# A nanobody against a putative quinol monooxygenase

The target, a putative quinol monooxygenase from Alteromonadaceae, presents a chemically mixed site, with charged and polar helical residues beside strands bearing aliphatic and aromatic side chains. A binder must cover the greasy parts without depriving polar groups of their partners. All structures and binding outcomes here are computed predictions, not laboratory measurements.

Target sequence: GRSDAFTRGGFAIMPHATAPLSLMLYVVEKEVSLKKIILSGYIDVPNDQIKLVKSALPKHIELTQQENGCLTFKVTQRTNEPNIFDVYEEFVDKEAFEKHQKRVSNSDWGIASKNALRHYVITEV

Starting nanobody: QVQLQESGGGLVQAGGSLRLSCAASGNTFYTFYMGWYRQAPGKEREFVAAITWSGSTDYADSVKGRFTISRDNAKNTVYLQMNSLKPEDTAVYYCASIYFNYWGQGTQVTVSS

The predicted pose of the binder on its target:
Amino acid sequence: GRSDAFTRGGFAIMPHATAPLSLMLYVVEKEVSLKKIILSGYIDVPNDQIKLVKSALPKHIELTQQENGCLTFKVTQRTNEPNIFDVYEEFVDKEAFEKHQKRVSNSDWGIASKNALRHYVITEV
Amino acid sequence: QVQLQESGGGLVQAGGSLRLSCAASGNTFYTFYMGWYRQAPGKEREFVAAITWSGSTDYADSVKGRFTISRDNAKNTVYLQMNSLKPEDTAVYYCASIYFNYWGQGTQVTVSS
């Protein structure tokens, strides 16, 4: 049978017919501390703004990768569709994601990319 | 992939109060950093207040102490309580999903002297 593990938080768990108490405690603690935010998709930049957006991108990536809670951040311009930038982002939790949004909204990248059309799927895992 | 609908605008006397609402529909992850902006005739749109999903707020200096931004995450709605209104607060007020650059249609606030 499964050994019970000490965890923070409280659950009721039974080993055979229902979730064990230690598993339920584990699940609540995991959900509170480990629900990542994943954003994937692309942006479509107006043709006359591609140069500006591209020039702001290296600093945007650098600053984002320095944020606490940024686990992955990739933005890549497509070779055959220069107006399209593919985006993949992972943040450790909702707080990290909201802090990222606040910082970027007030950044050079936020200003440069304000007219880009955003085509994202955002999920919590 | 969020739609924003403002309500609560109208005509109010100086010194009065008004409460604006911004109902968001669609994916709630688009509402993690929300704000209110305003635009008076002949002027540029200006920042009024912002709020994060967790409740952290920021205000323009011209409204600090008079306006309060708040949100109800269960209703996916953001509010702007406007107290001690002045004629210079007259403007169209816009709700925004700031990071994603989504905007509502705006609601007119007119403060008579």
């Amino acid at each position: 049978g499964r050994s019970d593990a000490f965890t923070r938080g409280g659950f009721a768990i039974m080993p055979h017919a229902t979730a064990p108490l230690s598993l339920m405690l584990y699940v609540v603690e995991k959900e509170v501390s480990l629900k990542k935010i994943i954003l994937s998709g692309y942006i479509d930049v107006p043709n006359d703004q591609i140069k500006l957006v591209k020039s702001a991108l290296p600093k945007h990536i650098e600053l984002t990768q320095q944020e606490n809670g940024c686990l992955t951040f990739k933005v890549t311009q497509r070779t055959n569709e220069p107006n399209i930038f593919d985006v993949y982002e992972e943040f450790v939790d909702k707080e990290a994601f909201e802090k990222h949004q606040k910082r970027v909204s007030n950044s050079d990248w936020g200003i440069a990319s304000k007219n880009a059309l955003r085509h994202y799927v955002i999920t919590e895992v | 992939q969020v739609q924003l609908q403002e309500s609560g605008g109208g005509l109010v006397q100086a010194g009065g109060s008004l409460r604006l609402s911004c109902a968001a529909s669609g994916n709630t992850f688009y509402t993690f950093y929300m704000g209110w902006y305003r635009q008076a005739p002949g002027k540029e749109r200006e920042f009024v207040a912002a709020i994060t999903w967790s409740g952290s707020t920021d205000y323009a200096d011209s409204v600090k102490g008079r306006f309060t931004i708040s949100r109800d995450n269960a209703k996916n709605t953001v509010y702007l309580q406007m107290n001690s209104l002045k004629p210079e607060d007259t403007a169209v007020y816009y709700c925004a999903s700031i990071y994603f650059n989504y905007w509502g249609q705006g609601t007119q606030v007119t403060v008579s002297s």

Numbering is sequential along each chain and follows no antibody scheme. Each trial edits the best design so far, called the parent.

## Trial 1: F29S

F29, in the binder's CDR1, rests against the target's strand residues I37, I122 and E124. With serine here, predicted affinity falls. Only the contact with I122 remains, probably because serine is too short to span the patch.

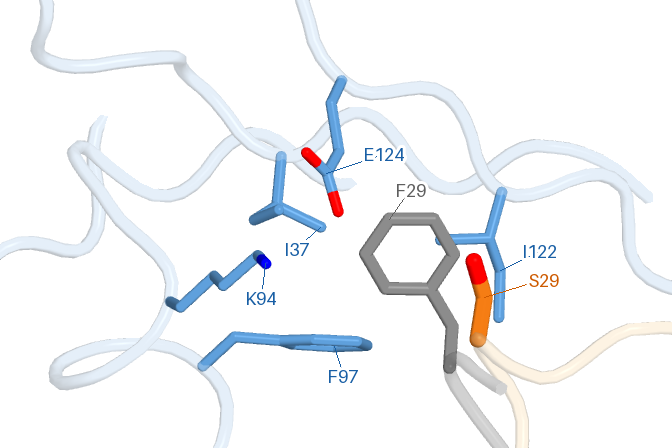
F29S near target I37, I122 and E124, with the old side chain gray, the new one orange and target residues blue. Each close-up shows one of several predicted models, with close polar atoms joined by dashes; some don't hold up in repeat predictions, and the text doesn't count them.

## Trial 2: Y33F

The binder's Y33, in CDR1, lies against helical Q101, K102 and S105 of the target. Removing its hydroxyl makes predicted binding much weaker, and no reliable pose emerges. The hydroxyl may suit these polar surroundings, but the parent's contacts do not explain so large a loss.

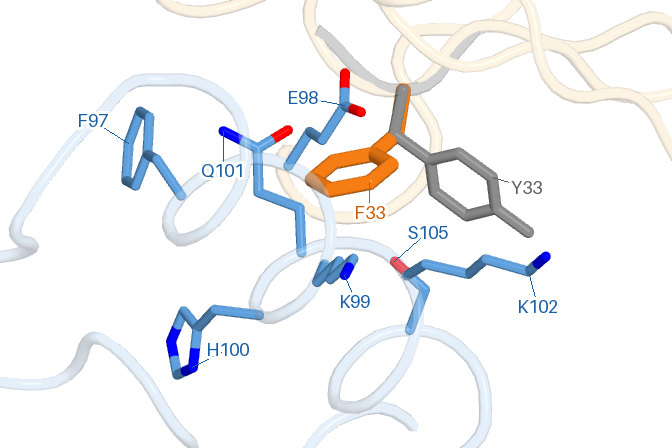
Y33F overlaid on the parent's pose, near target Q101, K102 and S105.

## Trial 3: Y99E

In CDR3, the binder's Y99 hydrogen-bonds to target H100 and nestles against H100, Q101 and V104. Glutamate is predicted to destabilize the complex greatly, leaving its arrangement uncertain. A carboxylate is costly to remove from water and probably cannot replace the ring's broad contact with the helix.

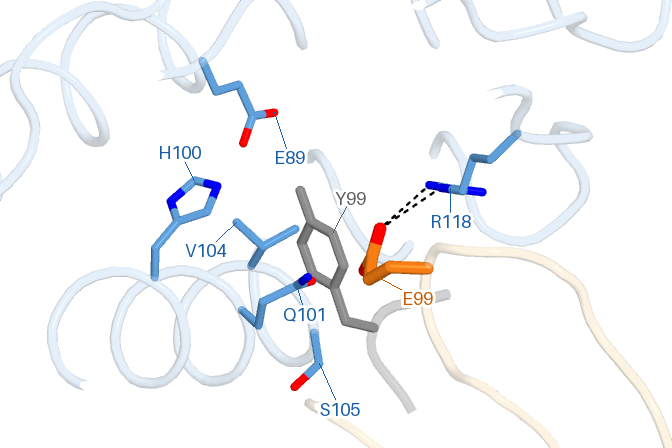
Y99E near target E89, H100, Q101 and V104.

## Trial 4: Y102F

The binder's Y102, in CDR3, only grazes target R118. Predicted affinity is about the same with phenylalanine, and the parent stays. The new ring makes no persistent target contact, suggesting a peripheral position where the hydroxyl matters little.

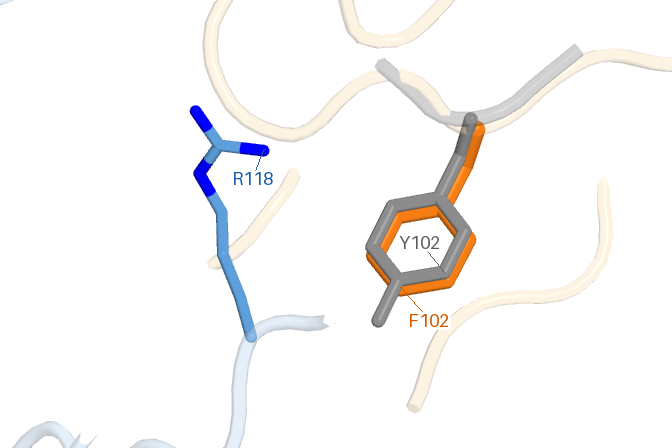
Y102F beside target R118.

## Trial 5: S54F

The binder's S54, in CDR2, hydrogen-bonds to target E98 through both backbone and side chain. Phenylalanine underperforms badly in silico, with no dependable binding mode. It lacks a hydroxyl to offer the carboxylate, and its bulk may crowd the loop away from the helix.

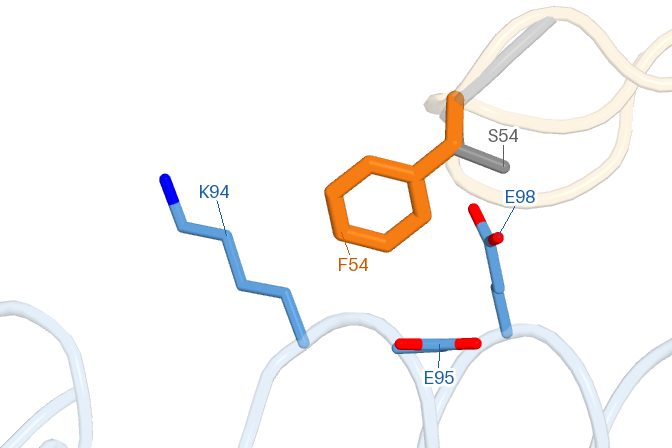
S54F overlaid on the parent's pose, near target K94, E95 and E98.

## Trial 6: Y99P

Proline replaces the binder's tyrosine that contacts target H100, Q101 and V104. Predicted affinity falls sharply, and the model cannot place the binder with confidence. Like glutamate, proline removes the aromatic surface, and it may also distort the CDR3 backbone.

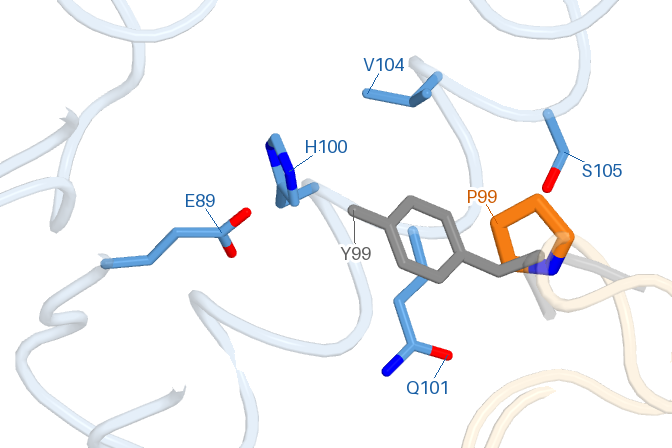
Y99P overlaid on the parent's pose, near target H100, Q101 and V104.

## Trial 7: S56P

The binder's S56, in CDR2, just brushes target K102. Predicted binding is much weaker with proline. The glancing contact persists, while packing against target E98 passes from the binder's T52 to W53. These small shifts hardly explain the loss, though proline may strain the loop.

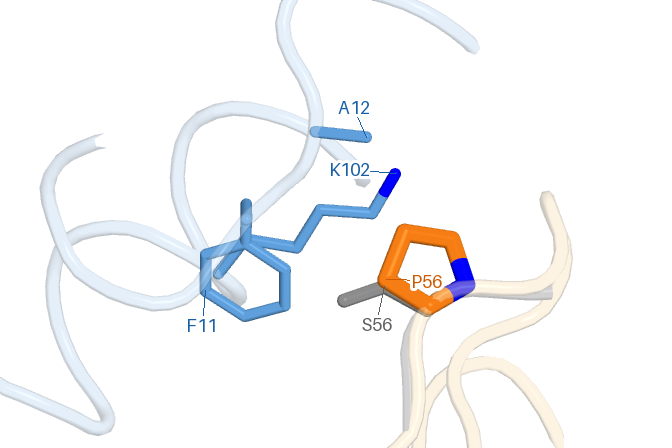
S56P with the parent overlaid on the variant's pose, near target F11, A12 and K102.

## Trial 8: D58G

The binder's D58, in CDR2, forms a salt bridge with target K102. Glycine is predicted to destabilize the complex severely, and no convincing pose results. Loss of the charge pair is a likely cause, although added backbone flexibility could contribute.

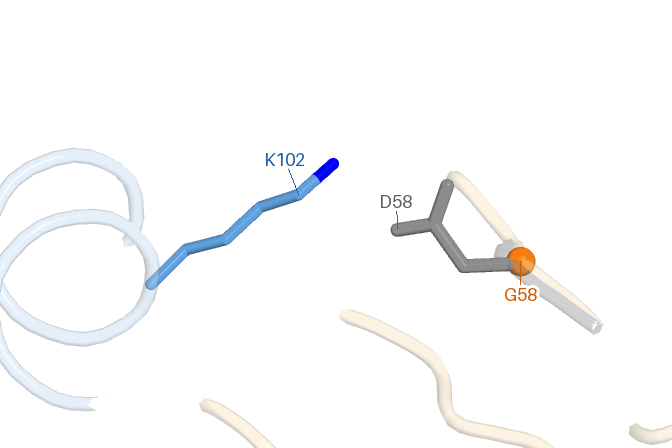
D58G overlaid on the parent's pose, beside target K102.

## Trial 9: D58F

The same binder aspartate, paired with target K102, now becomes phenylalanine. This variant falls far below the parent in predicted affinity and has no settled pose. An aromatic ring can interact favorably with lysine, but here it apparently cannot stand in for a carboxylate.

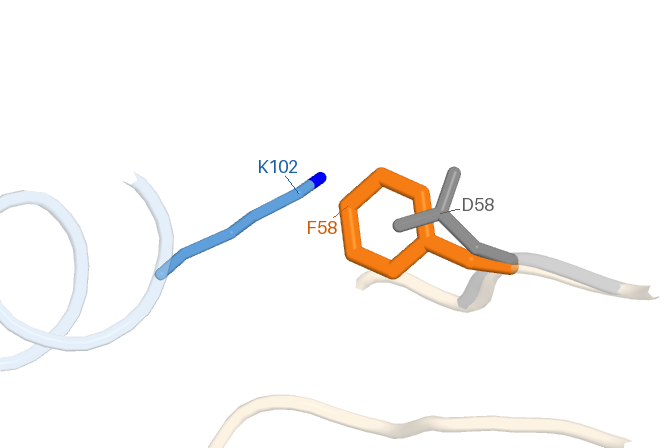
D58F overlaid on the parent's pose, beside target K102.

## Trial 10: N101F

The binder's N101, in CDR3, hydrogen-bonds to the backbone of K114 in a target loop. With phenylalanine, predicted affinity rises, and the variant becomes the parent. The hydrogen bond gives way to packing against target K114 and R118. Lysine and arginine have long hydrocarbon stems, which probably reward a ring more than an exposed hydrogen bond rewards the amide.

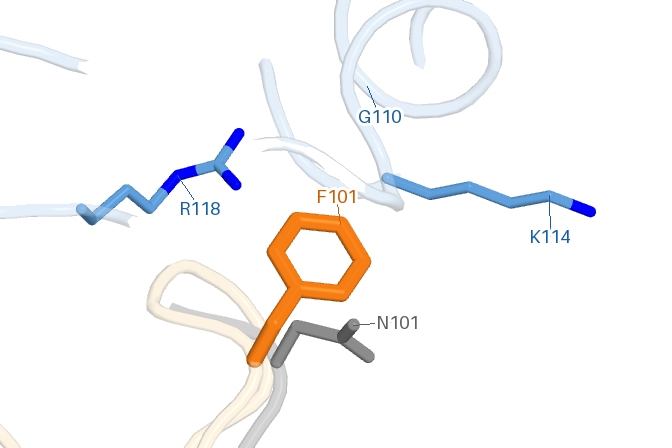
N101F near target G110, K114 and R118.

## Trial 11: N27Q

In CDR1, the binder's N27 hydrogen-bonds to the backbone of target I122. Glutamine outperforms it in silico and is carried forward alongside F101. The bond to I122 persists, and the backbone of binder Y99 gains one to target S105. The extra methylene may let the amide reach its partner while the binder settles more comfortably against the helix.

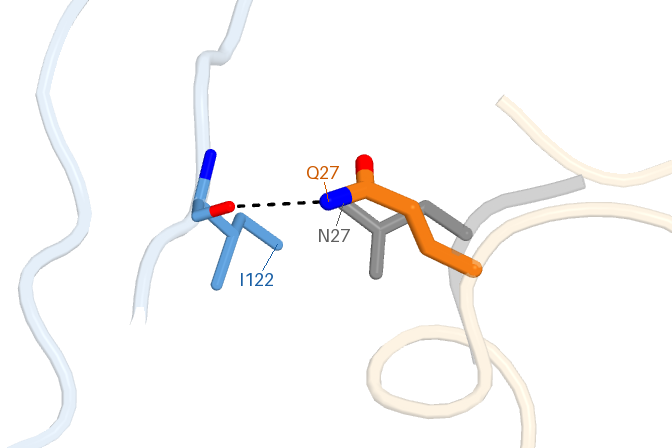
N27Q beside target I122.

## Trial 12: D58A

Alanine replaces the binder's D58, still salt-bridged to target K102 in the new parent. Predicted binding is far weaker, and the pose becomes uncertain. Alanine adds neither glycine's flexibility nor phenylalanine's bulk, so the missing negative charge is the simplest explanation for all three results.

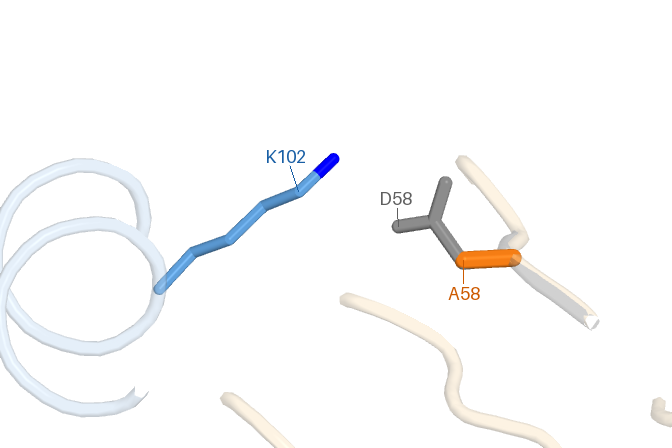
D58A overlaid on the parent's pose, beside target K102.

## Trial 13: F29S

In the current parent, binder F29 covers target I37, I122 and E124, and its backbone hydrogen-bonds to target Q101. This time serine lowers predicted affinity steeply. It touches only I122, and hydrogen bonds from binder Y33 to target N106 and binder Y99 to target S105 disappear. Binder Y99 and F100 gain packing on target F97, and F100 also meets target L39, evidently without compensating. The ring at 29 probably helps seat the whole interface.

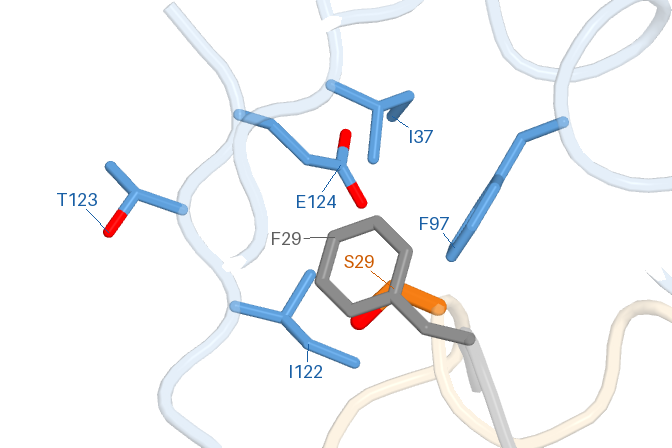
F29S near target I37, F97, I122 and E124.

## Trial 14: F101Y

The binder's F101 lies along target K114 and R118. Tyrosine leaves predicted binding essentially unchanged, so the parent keeps phenylalanine. The packing survives, the hydroxyl reaches the backbone of target G110, and binder T52 gains a hydrogen bond to target E98. These bonds may merely replace ones made with water.

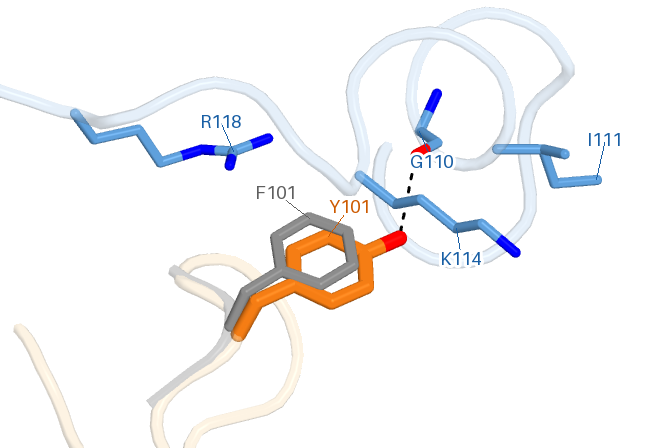
F101Y near target G110, K114 and R118.

## Trial 15: F100Y

The binder's F100, in CDR3, sits on the target's strand residues Y120 and I122. Adding a hydroxyl is predicted to destabilize the complex considerably. Tyrosine retains that packing and both touches and hydrogen-bonds to target Q101. However, binder Q27, F29 and Y99 lose their hydrogen bonds to target I122, Q101 and S105, respectively. Making room for the hydroxyl probably shifts the surrounding interface.

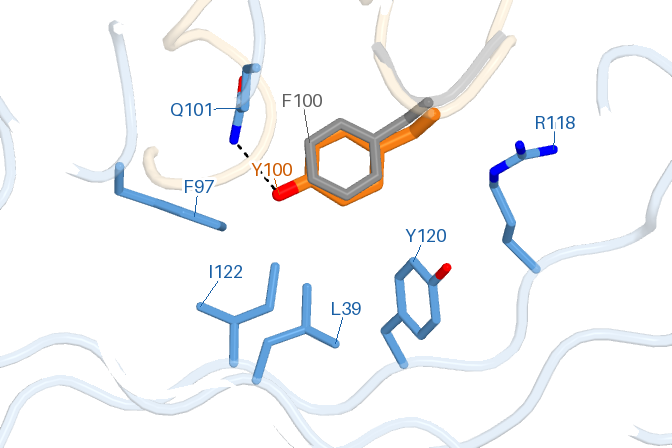
F100Y near target Q101, Y120 and I122.

## Trial 16: Y99F

The binder's Y99 contacts target H100, Q101 and V104, with its side chain hydrogen-bonded to H100 and its backbone to target S105. Phenylalanine performs about equally in silico, and the parent is retained. Only the bond to H100 disappears. Together with the glutamate and proline results, this suggests that the ring matters far more than the hydroxyl.

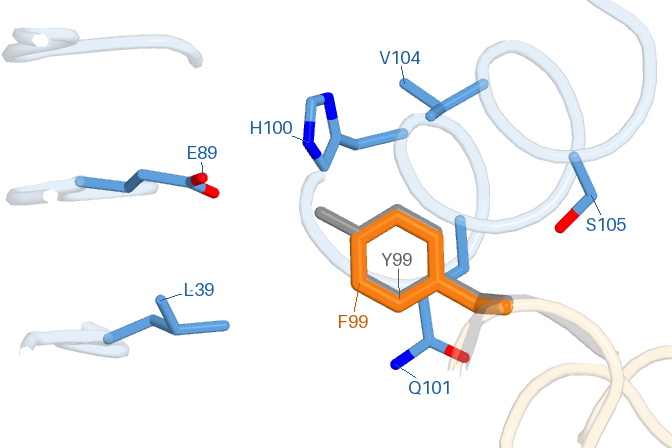
Y99F near target H100, Q101, V104 and S105.

## The resulting design

The best design carries N27Q+N101F. Its predicted binding is much stronger than that of the starting nanobody, and its interface is modelled with confidence.

Final sequence: QVQLQESGGGLVQAGGSLRLSCAASGQTFYTFYMGWYRQAPGKEREFVAAITWSGSTDYADSVKGRFTISRDNAKNTVYLQMNSLKPEDTAVYYCASIYFFYWGQGTQVTVSS

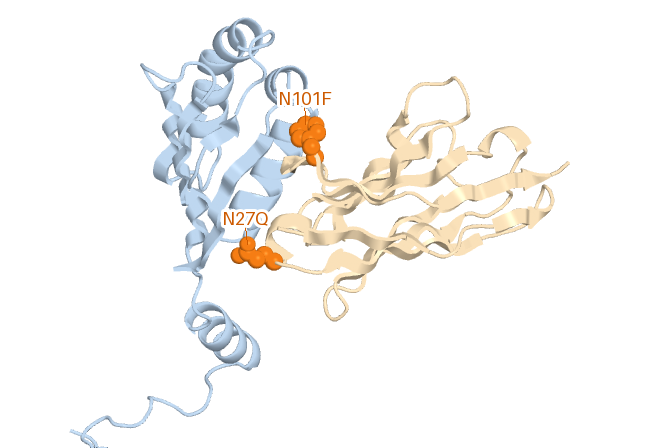
The whole final complex, with the target pale blue, the binder pale orange and the side chains at N27Q and N101F as orange spheres.

## What this target wants from a binder

The predictions favor aromatic coverage of both strands and helix. Phenylalanines at binder 29 and 100 cover the strand surface around target I122. Binder 99 takes either phenylalanine or tyrosine against target H100, Q101 and V104, as does binder 101 against target K114 and R118. Binder Y30 and F32 also pack in the interface but remain untested.

The favored polar groups are aspartate at binder 58 for target K102, serine at binder 54 for target E98, and glutamine at binder 27 for the target's I122 backbone. Hydroxyls must be judged by position: on the binder's rings, one is preferred at 33, disfavored at 100 and roughly neutral at 99, 101 and 102.

The predictions argue against shrinking the binder's F29, removing the charge at 58, placing a bulky ring at 54, or introducing proline at 56 or 99 or glutamate at 99. An added hydrogen bond is no assurance of stronger predicted binding, especially when neighboring bonds are lost to accommodate it.